The target is a DUF559 domain-containing protein from Rothia, and the sequence used here may be just one domain of it. The binder is a nanobody, numbered sequentially along its chain.

Target sequence: MADLVNPLSESAGESLVVYFLDEFGFPPCQQQVWVEGGGRRYRPDFMWPECMIILEFDGNIKYAGSNREQVFGQQNEREAWLRGRGYNVVRTNWHEVIYRPQLLAEKLKRAFASAGVYL

Starting nanobody: QVQLVESGGGLVQAGGSLRLSCAASGRNFIIIAMGWFRQAPGKERDIVAAIDTPFGNTYYADSVKGRFTISRDNAKNTVYLQMNSLKPEDTAVYYCNAFILDLVTGKFEHSWGQGTQVTVSS

The site is a helical surface formed by target residues Ser15, Leu16, Tyr19, Asn60, Ile61, Trp94, His95, Ile98 and Tyr99. All structures and outcomes here are computed, and real binding may differ. Each design adds mutations to the best design so far, initially the starting nanobody, and is compared with it.

What does p.Phe99Ser + p.Gly106Asn do to the starting nanobody?

Prediction: It is a far poorer predicted binder. In CDR3, binder Phe99 rests against target Leu16 and Ile98, while Gly106 grazes target Met1. The mutant cannot be placed reliably. Small, polar serine probably leaves that hydrophobic patch uncovered, though Asn106 may contribute.

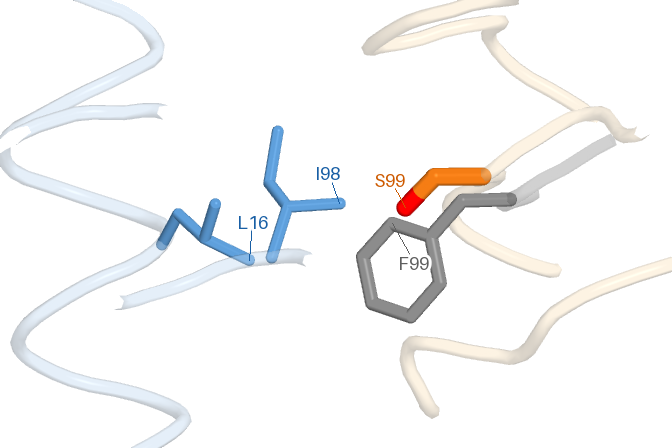
The p.Phe99Ser mutation beside target Leu16 and Ile98, with the old side chain gray, the new one orange and target residues blue. Here and below, any dashes link polar atoms that lie close in one sampled model; only those that persist from model to model count as bonds in the text.

How does p.Ile51Trp + p.Phe99Ile fare?

Prediction: A large predicted loss, again without a dependable binding mode. Isoleucine keeps binder position 99 hydrophobic but may not span target Leu16 and Ile98 as a ring does. Tryptophan also adds bulk in CDR2, where Ile51 only brushes target Trp94.

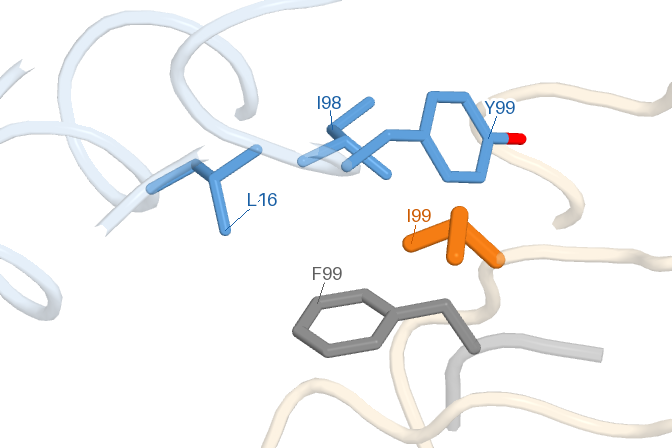
The p.Phe99Ile mutation with target Leu16, Ile98 and Tyr99.

What about p.Ile32Val + p.Tyr59Arg + p.Phe108Leu?

Prediction: This design scores far below the start, and its position on the target is uncertain. Two binder rings disappear: Tyr59, which lies against target His95, and Phe108, which covers target Leu16 and Tyr19. Their loss plausibly matters more than trimming Ile32, which makes only glancing contacts.

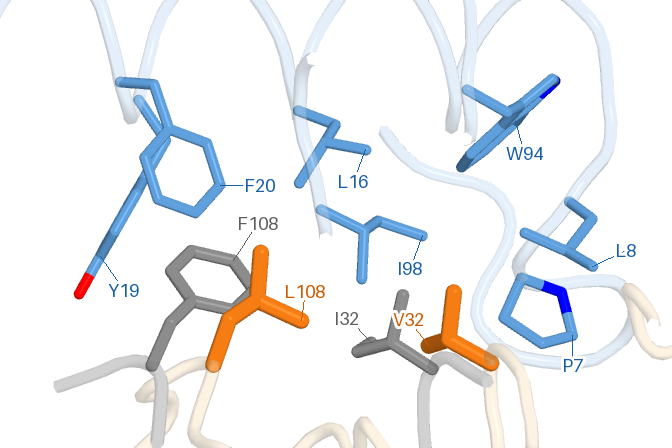
The p.Phe108Leu and p.Ile32Val mutations among target Pro7, Leu16, Tyr19, Trp94 and Ile98.

What follows from p.Gly35Ile + p.Ile51Met + p.Phe99Trp?

Prediction: Binding is predicted to weaken sharply, and no reliable complex emerges. Binder position 99 stays aromatic but grows, while Gly35, just within reach of target Tyr99, gains a branched side chain. Crowding at either is possible, and Met51 cannot be ruled out.

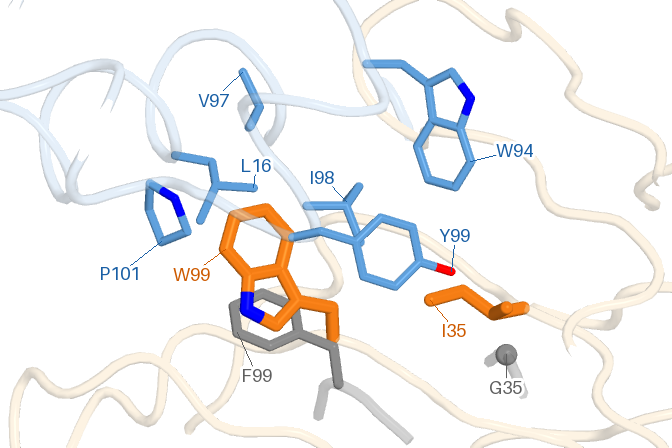
The p.Phe99Trp and p.Gly35Ile mutations near target Leu16, Trp94, Ile98 and Tyr99.

How does p.Phe55Asn + p.Asn57Gln + p.Phe108Tyr compare?

Prediction: It is a better predicted binder and becomes the best design so far. Binder Tyr108 keeps the packing on target Leu16 and Tyr19 while adding a hydroxyl. In CDR2, both altered positions let go of target Ile61: Asn55 now skims target Asn6, Leu8 and Ser9, and Gln57 retains target Trp94. Packing on Ile61 therefore looks dispensable, but the contacts do not reveal the source of the gain.

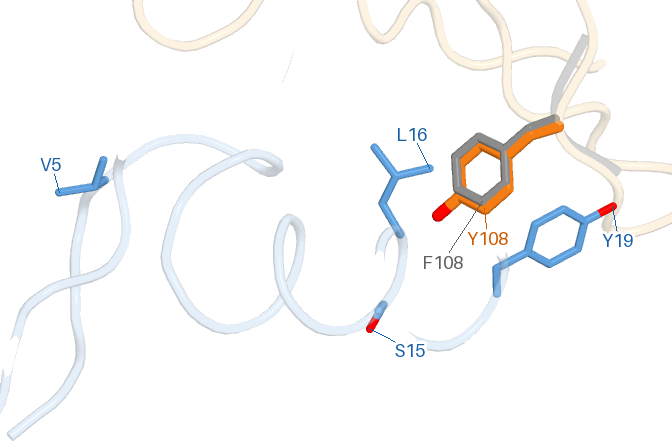
The p.Phe108Tyr mutation with target Val5, Ser15, Leu16 and Tyr19.

What happens with p.Ile51Leu + p.Thr58Glu + p.His110Trp?

Prediction: The design falls far below the best design so far, with no trustworthy placement. Binder His110 hydrogen-bonds to the backbone of target Ile98 and nestles against target Ile98 and Tyr99. A larger tryptophan may not reproduce that geometry. Binder Ile51 and Thr58 only graze target Trp94, making them less obvious suspects.

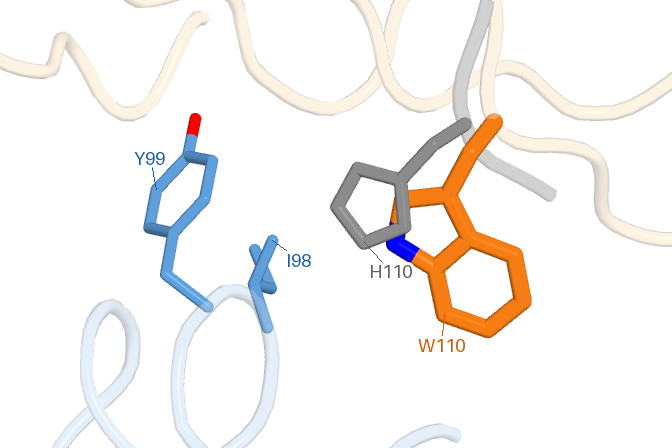
The p.His110Trp mutation, overlaid on the earlier design's pose, beside target Ile98 and Tyr99.

What is the effect of p.Ile30Asp + p.Glu109Lys?

Prediction: A predicted gain, and both mutations are carried forward. Binder Ile30 packed on target Pro7 at the start, but by now neither position touches the target consistently, before or after mutation. The contacts leave this result unexplained, although the altered charges might influence the CDR1 and CDR3 loops.

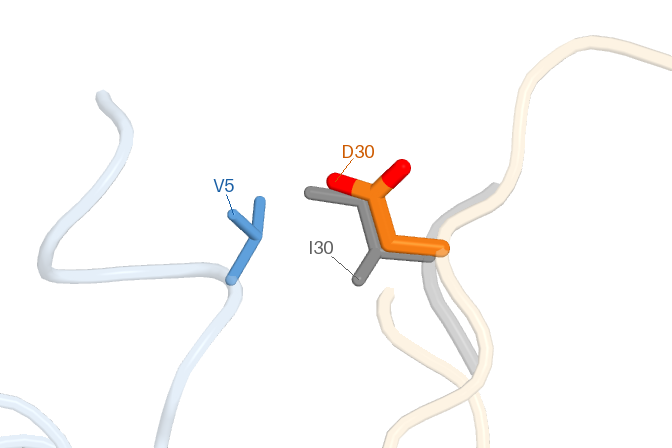
The p.Ile30Asp mutation with target Val5.

Where does p.Gly35Tyr + p.Gly106Ser + p.Tyr108Gln land?

Prediction: It is a much poorer predicted binder, lacking a reliable pose. Glutamine replaces the binder ring on target Leu16 and Tyr19 with a flexible, polar chain, probably a poor partner for either. Two binder glycines also acquire side chains, at 35 near target Tyr99 and at 106 near target Tyr19, so the cause may be shared.

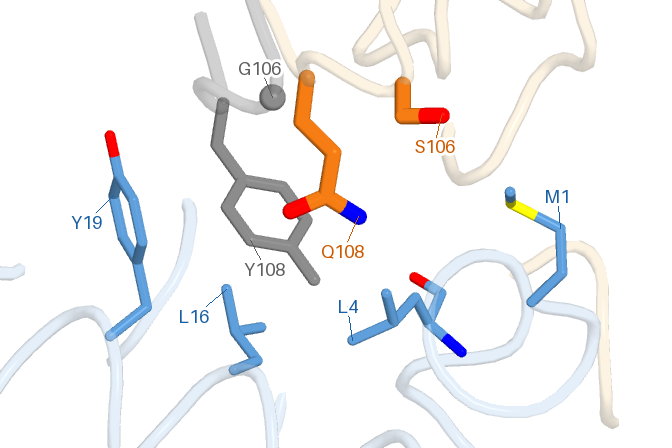
The p.Tyr108Gln and p.Gly106Ser mutations, overlaid on the earlier design's pose, with target Met1, Leu4, Leu16 and Tyr19.

What comes of p.Asp30Ile + p.Phe99Arg?

Prediction: A large predicted loss, with the binding mode unresolved. Binder position 30 makes no lasting contact, and isoleucine there was compatible with earlier complexes. Arg99 is the likelier cause, since it puts a charge where phenylalanine meets the nonpolar target residues Leu16 and Ile98.

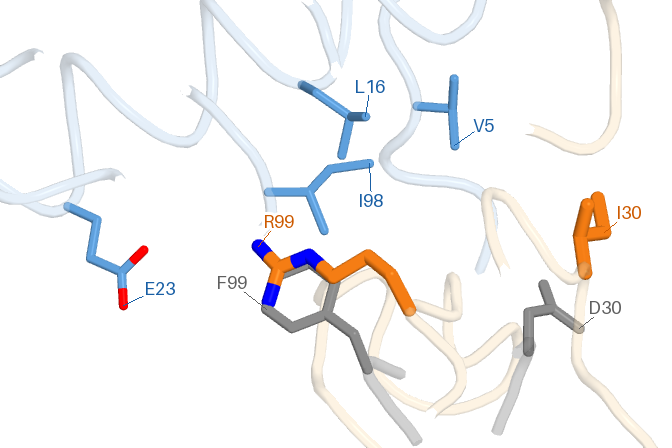
The p.Phe99Arg and p.Asp30Ile mutations with target Val5, Leu16, Glu23 and Ile98.

How does p.Phe99Trp + p.Leu103Met + p.Tyr108Phe perform?

Prediction: It scores below the best design so far. Binder Trp99 still reaches target Leu16 and Ile98, so tryptophan can be accommodated, and its earlier companions at 35 and 51 look more suspect. Binder Phe108 packs on target Tyr19 and makes a backbone hydrogen bond to it, but loses Leu16, which may explain the drop. Binder position 103 has no steady contact either way.

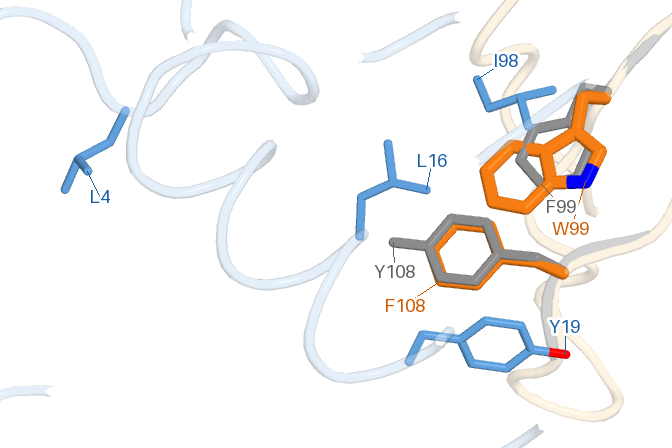
The p.Tyr108Phe and p.Phe99Trp mutations with target Leu4, Leu16, Tyr19 and Ile98.

What does p.Thr53Ser + p.Gly106Leu + p.Tyr108Val change?

Prediction: It is predicted to weaken binding greatly. The nanobody shifts on the target, and binder Val108 touches Tyr19 but no longer Leu16, perhaps being too short to cover both. Leu106 loses glycine's faint contact with target Tyr19 and could also reshape CDR3. Binder position 53 stays out of regular contact.

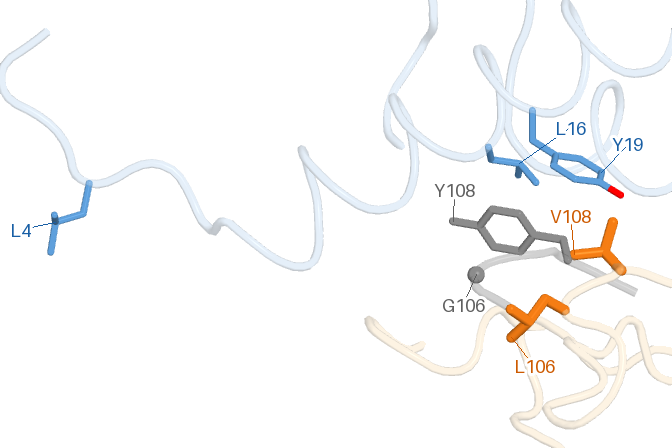
The p.Tyr108Val and p.Gly106Leu mutations beside target Leu4, Leu16 and Tyr19.

And p.Ile32Leu + p.Pro54Val + p.Tyr59Ile?

Prediction: Predicted binding is essentially unchanged, and the mutations are not kept. Binder Ile59 holds on to target His95 while trading Trp94 for Tyr99, so a ring seems optional here. Binder Gln57 picks up target Ile61 as Ala50 loses target Trp94, and these exchanges may cancel out. Leu32 brushes target Leu16 instead of Ile98, and position 54 makes no lasting contact.

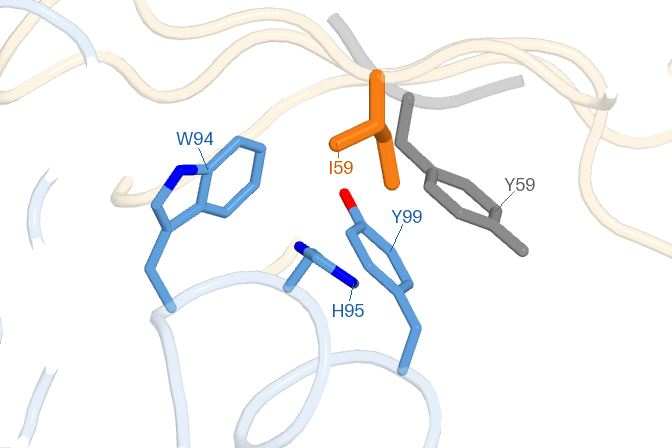
The p.Tyr59Ile mutation with target Trp94, His95 and Tyr99.

What results from p.Asp52Glu + p.Thr58Leu + p.Ile100Val?

Prediction: This set is predicted to strengthen binding and becomes the best design so far. Binder Asp52 lay against target Trp94, whereas Glu52, one carbon longer, packs on target His95 and hydrogen-bonds to it. That bond is a plausible source of the gain, though it is not tested alone. Leu58 gives up threonine's light touch on Trp94, and binder position 100 remains without a steady contact.

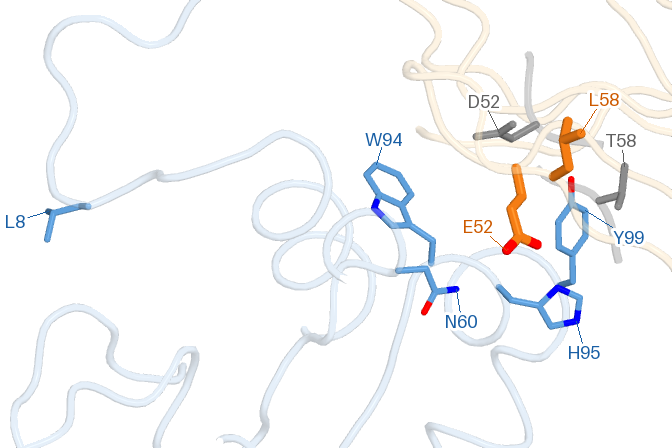
The p.Asp52Glu and p.Thr58Leu mutations near target Asn60, Trp94, His95 and Tyr99.

How does p.Ile32Leu + p.Thr53Trp + p.Phe99Ile turn out?

Prediction: A much poorer predicted binder, with no dependable placement. Binder Ile32 and Thr53 now both pack on target Trp94, so a bulky Trp53 could disrupt that fit. Ile99 also removes the ring on target Leu16 and Ile98, as it did in an earlier large predicted loss.

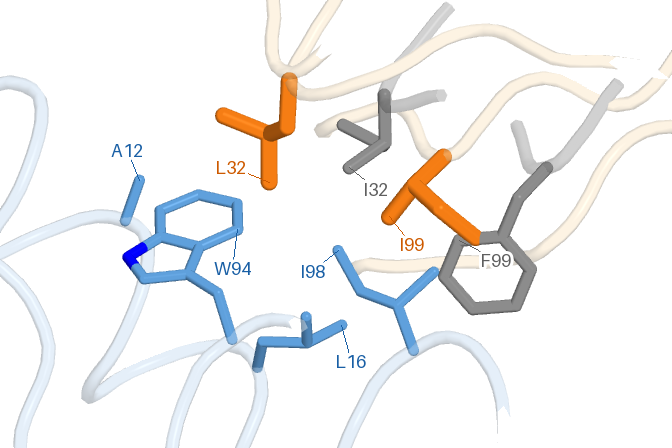
The p.Phe99Ile and p.Ile32Leu mutations with target Ala12, Leu16, Trp94 and Ile98.

What about p.Asn55Leu + p.Asn97Leu + p.His110Val?

Prediction: It scores far below the best design so far, and the complex is uncertain. Valine's side chain cannot supply binder His110's hydrogen bond to the backbone of target Ile98, and it offers target Tyr99 less surface. The binder's two asparagines only skim the target, Asn55 at Ile61 and Asn97 at Tyr99, but replacing them may also cost something.

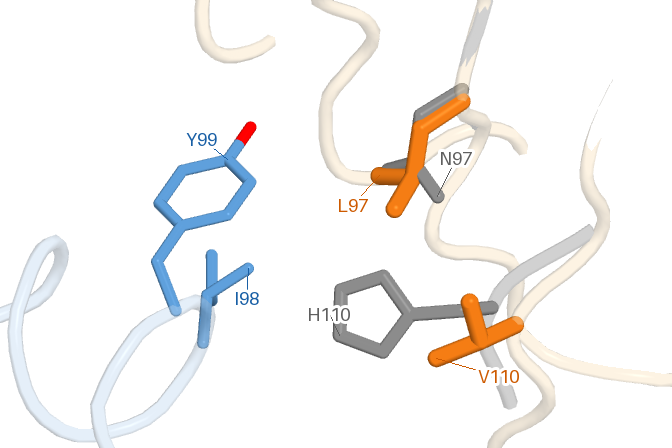
The p.His110Val and p.Asn97Leu mutations, overlaid on the earlier design's pose, beside target Ile98 and Tyr99.

The best design overall carries p.Ile30Asp + p.Asp52Glu + p.Phe55Asn + p.Asn57Gln + p.Thr58Leu + p.Ile100Val + p.Phe108Tyr + p.Glu109Lys. It is a far better predicted binder than the start, with a confidently modelled interface.

Its sequence: QVQLVESGGGLVQAGGSLRLSCAASGRNFDIIAMGWFRQAPGKERDIVAAIETPNGQLYYADSVKGRFTISRDNAKNTVYLQMNSLKPEDTAVYYCNAFVLDLVTGKYKHSWGQGTQVTVSS

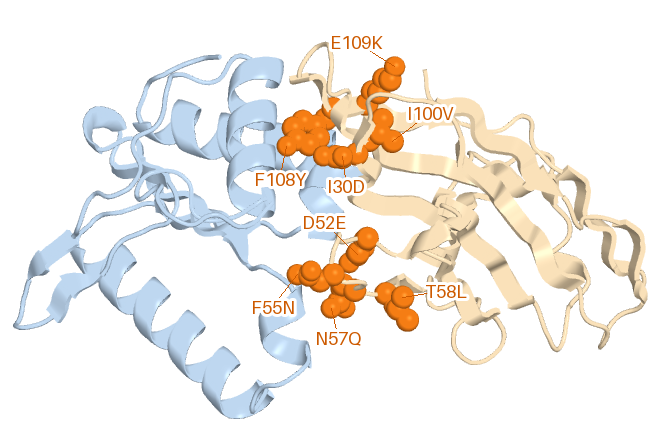
The final complex, with the target pale blue, the binder pale orange and side chains that differ from the start as orange spheres.

The predictions favor three rings in the binder's CDR3: Phe99 on target Leu16 and Ile98, Tyr108 across target Leu16 and Tyr19, and His110 against target Ile98 and Tyr99, with its backbone-directed hydrogen bond. Around them, binder Lys107 adds packing on target Tyr19, while Phe37, Ile47 and Ala50 give target Tyr99 a hydrophobic seat. Binder Ile32, Thr53 and Pro54 fit against target Trp94. At target His95, the favored arrangement is a polar side chain long enough to hydrogen-bond, Glu52, alongside tyrosine at binder position 59, where isoleucine also seems tolerated.

They disfavor nonaromatic side chains at binder positions 99 and 108, replacing His110, and enlarging Gly35 or Gly106. Since mutations always come in groups, these are patterns across designs, and no single residue's effect is isolated.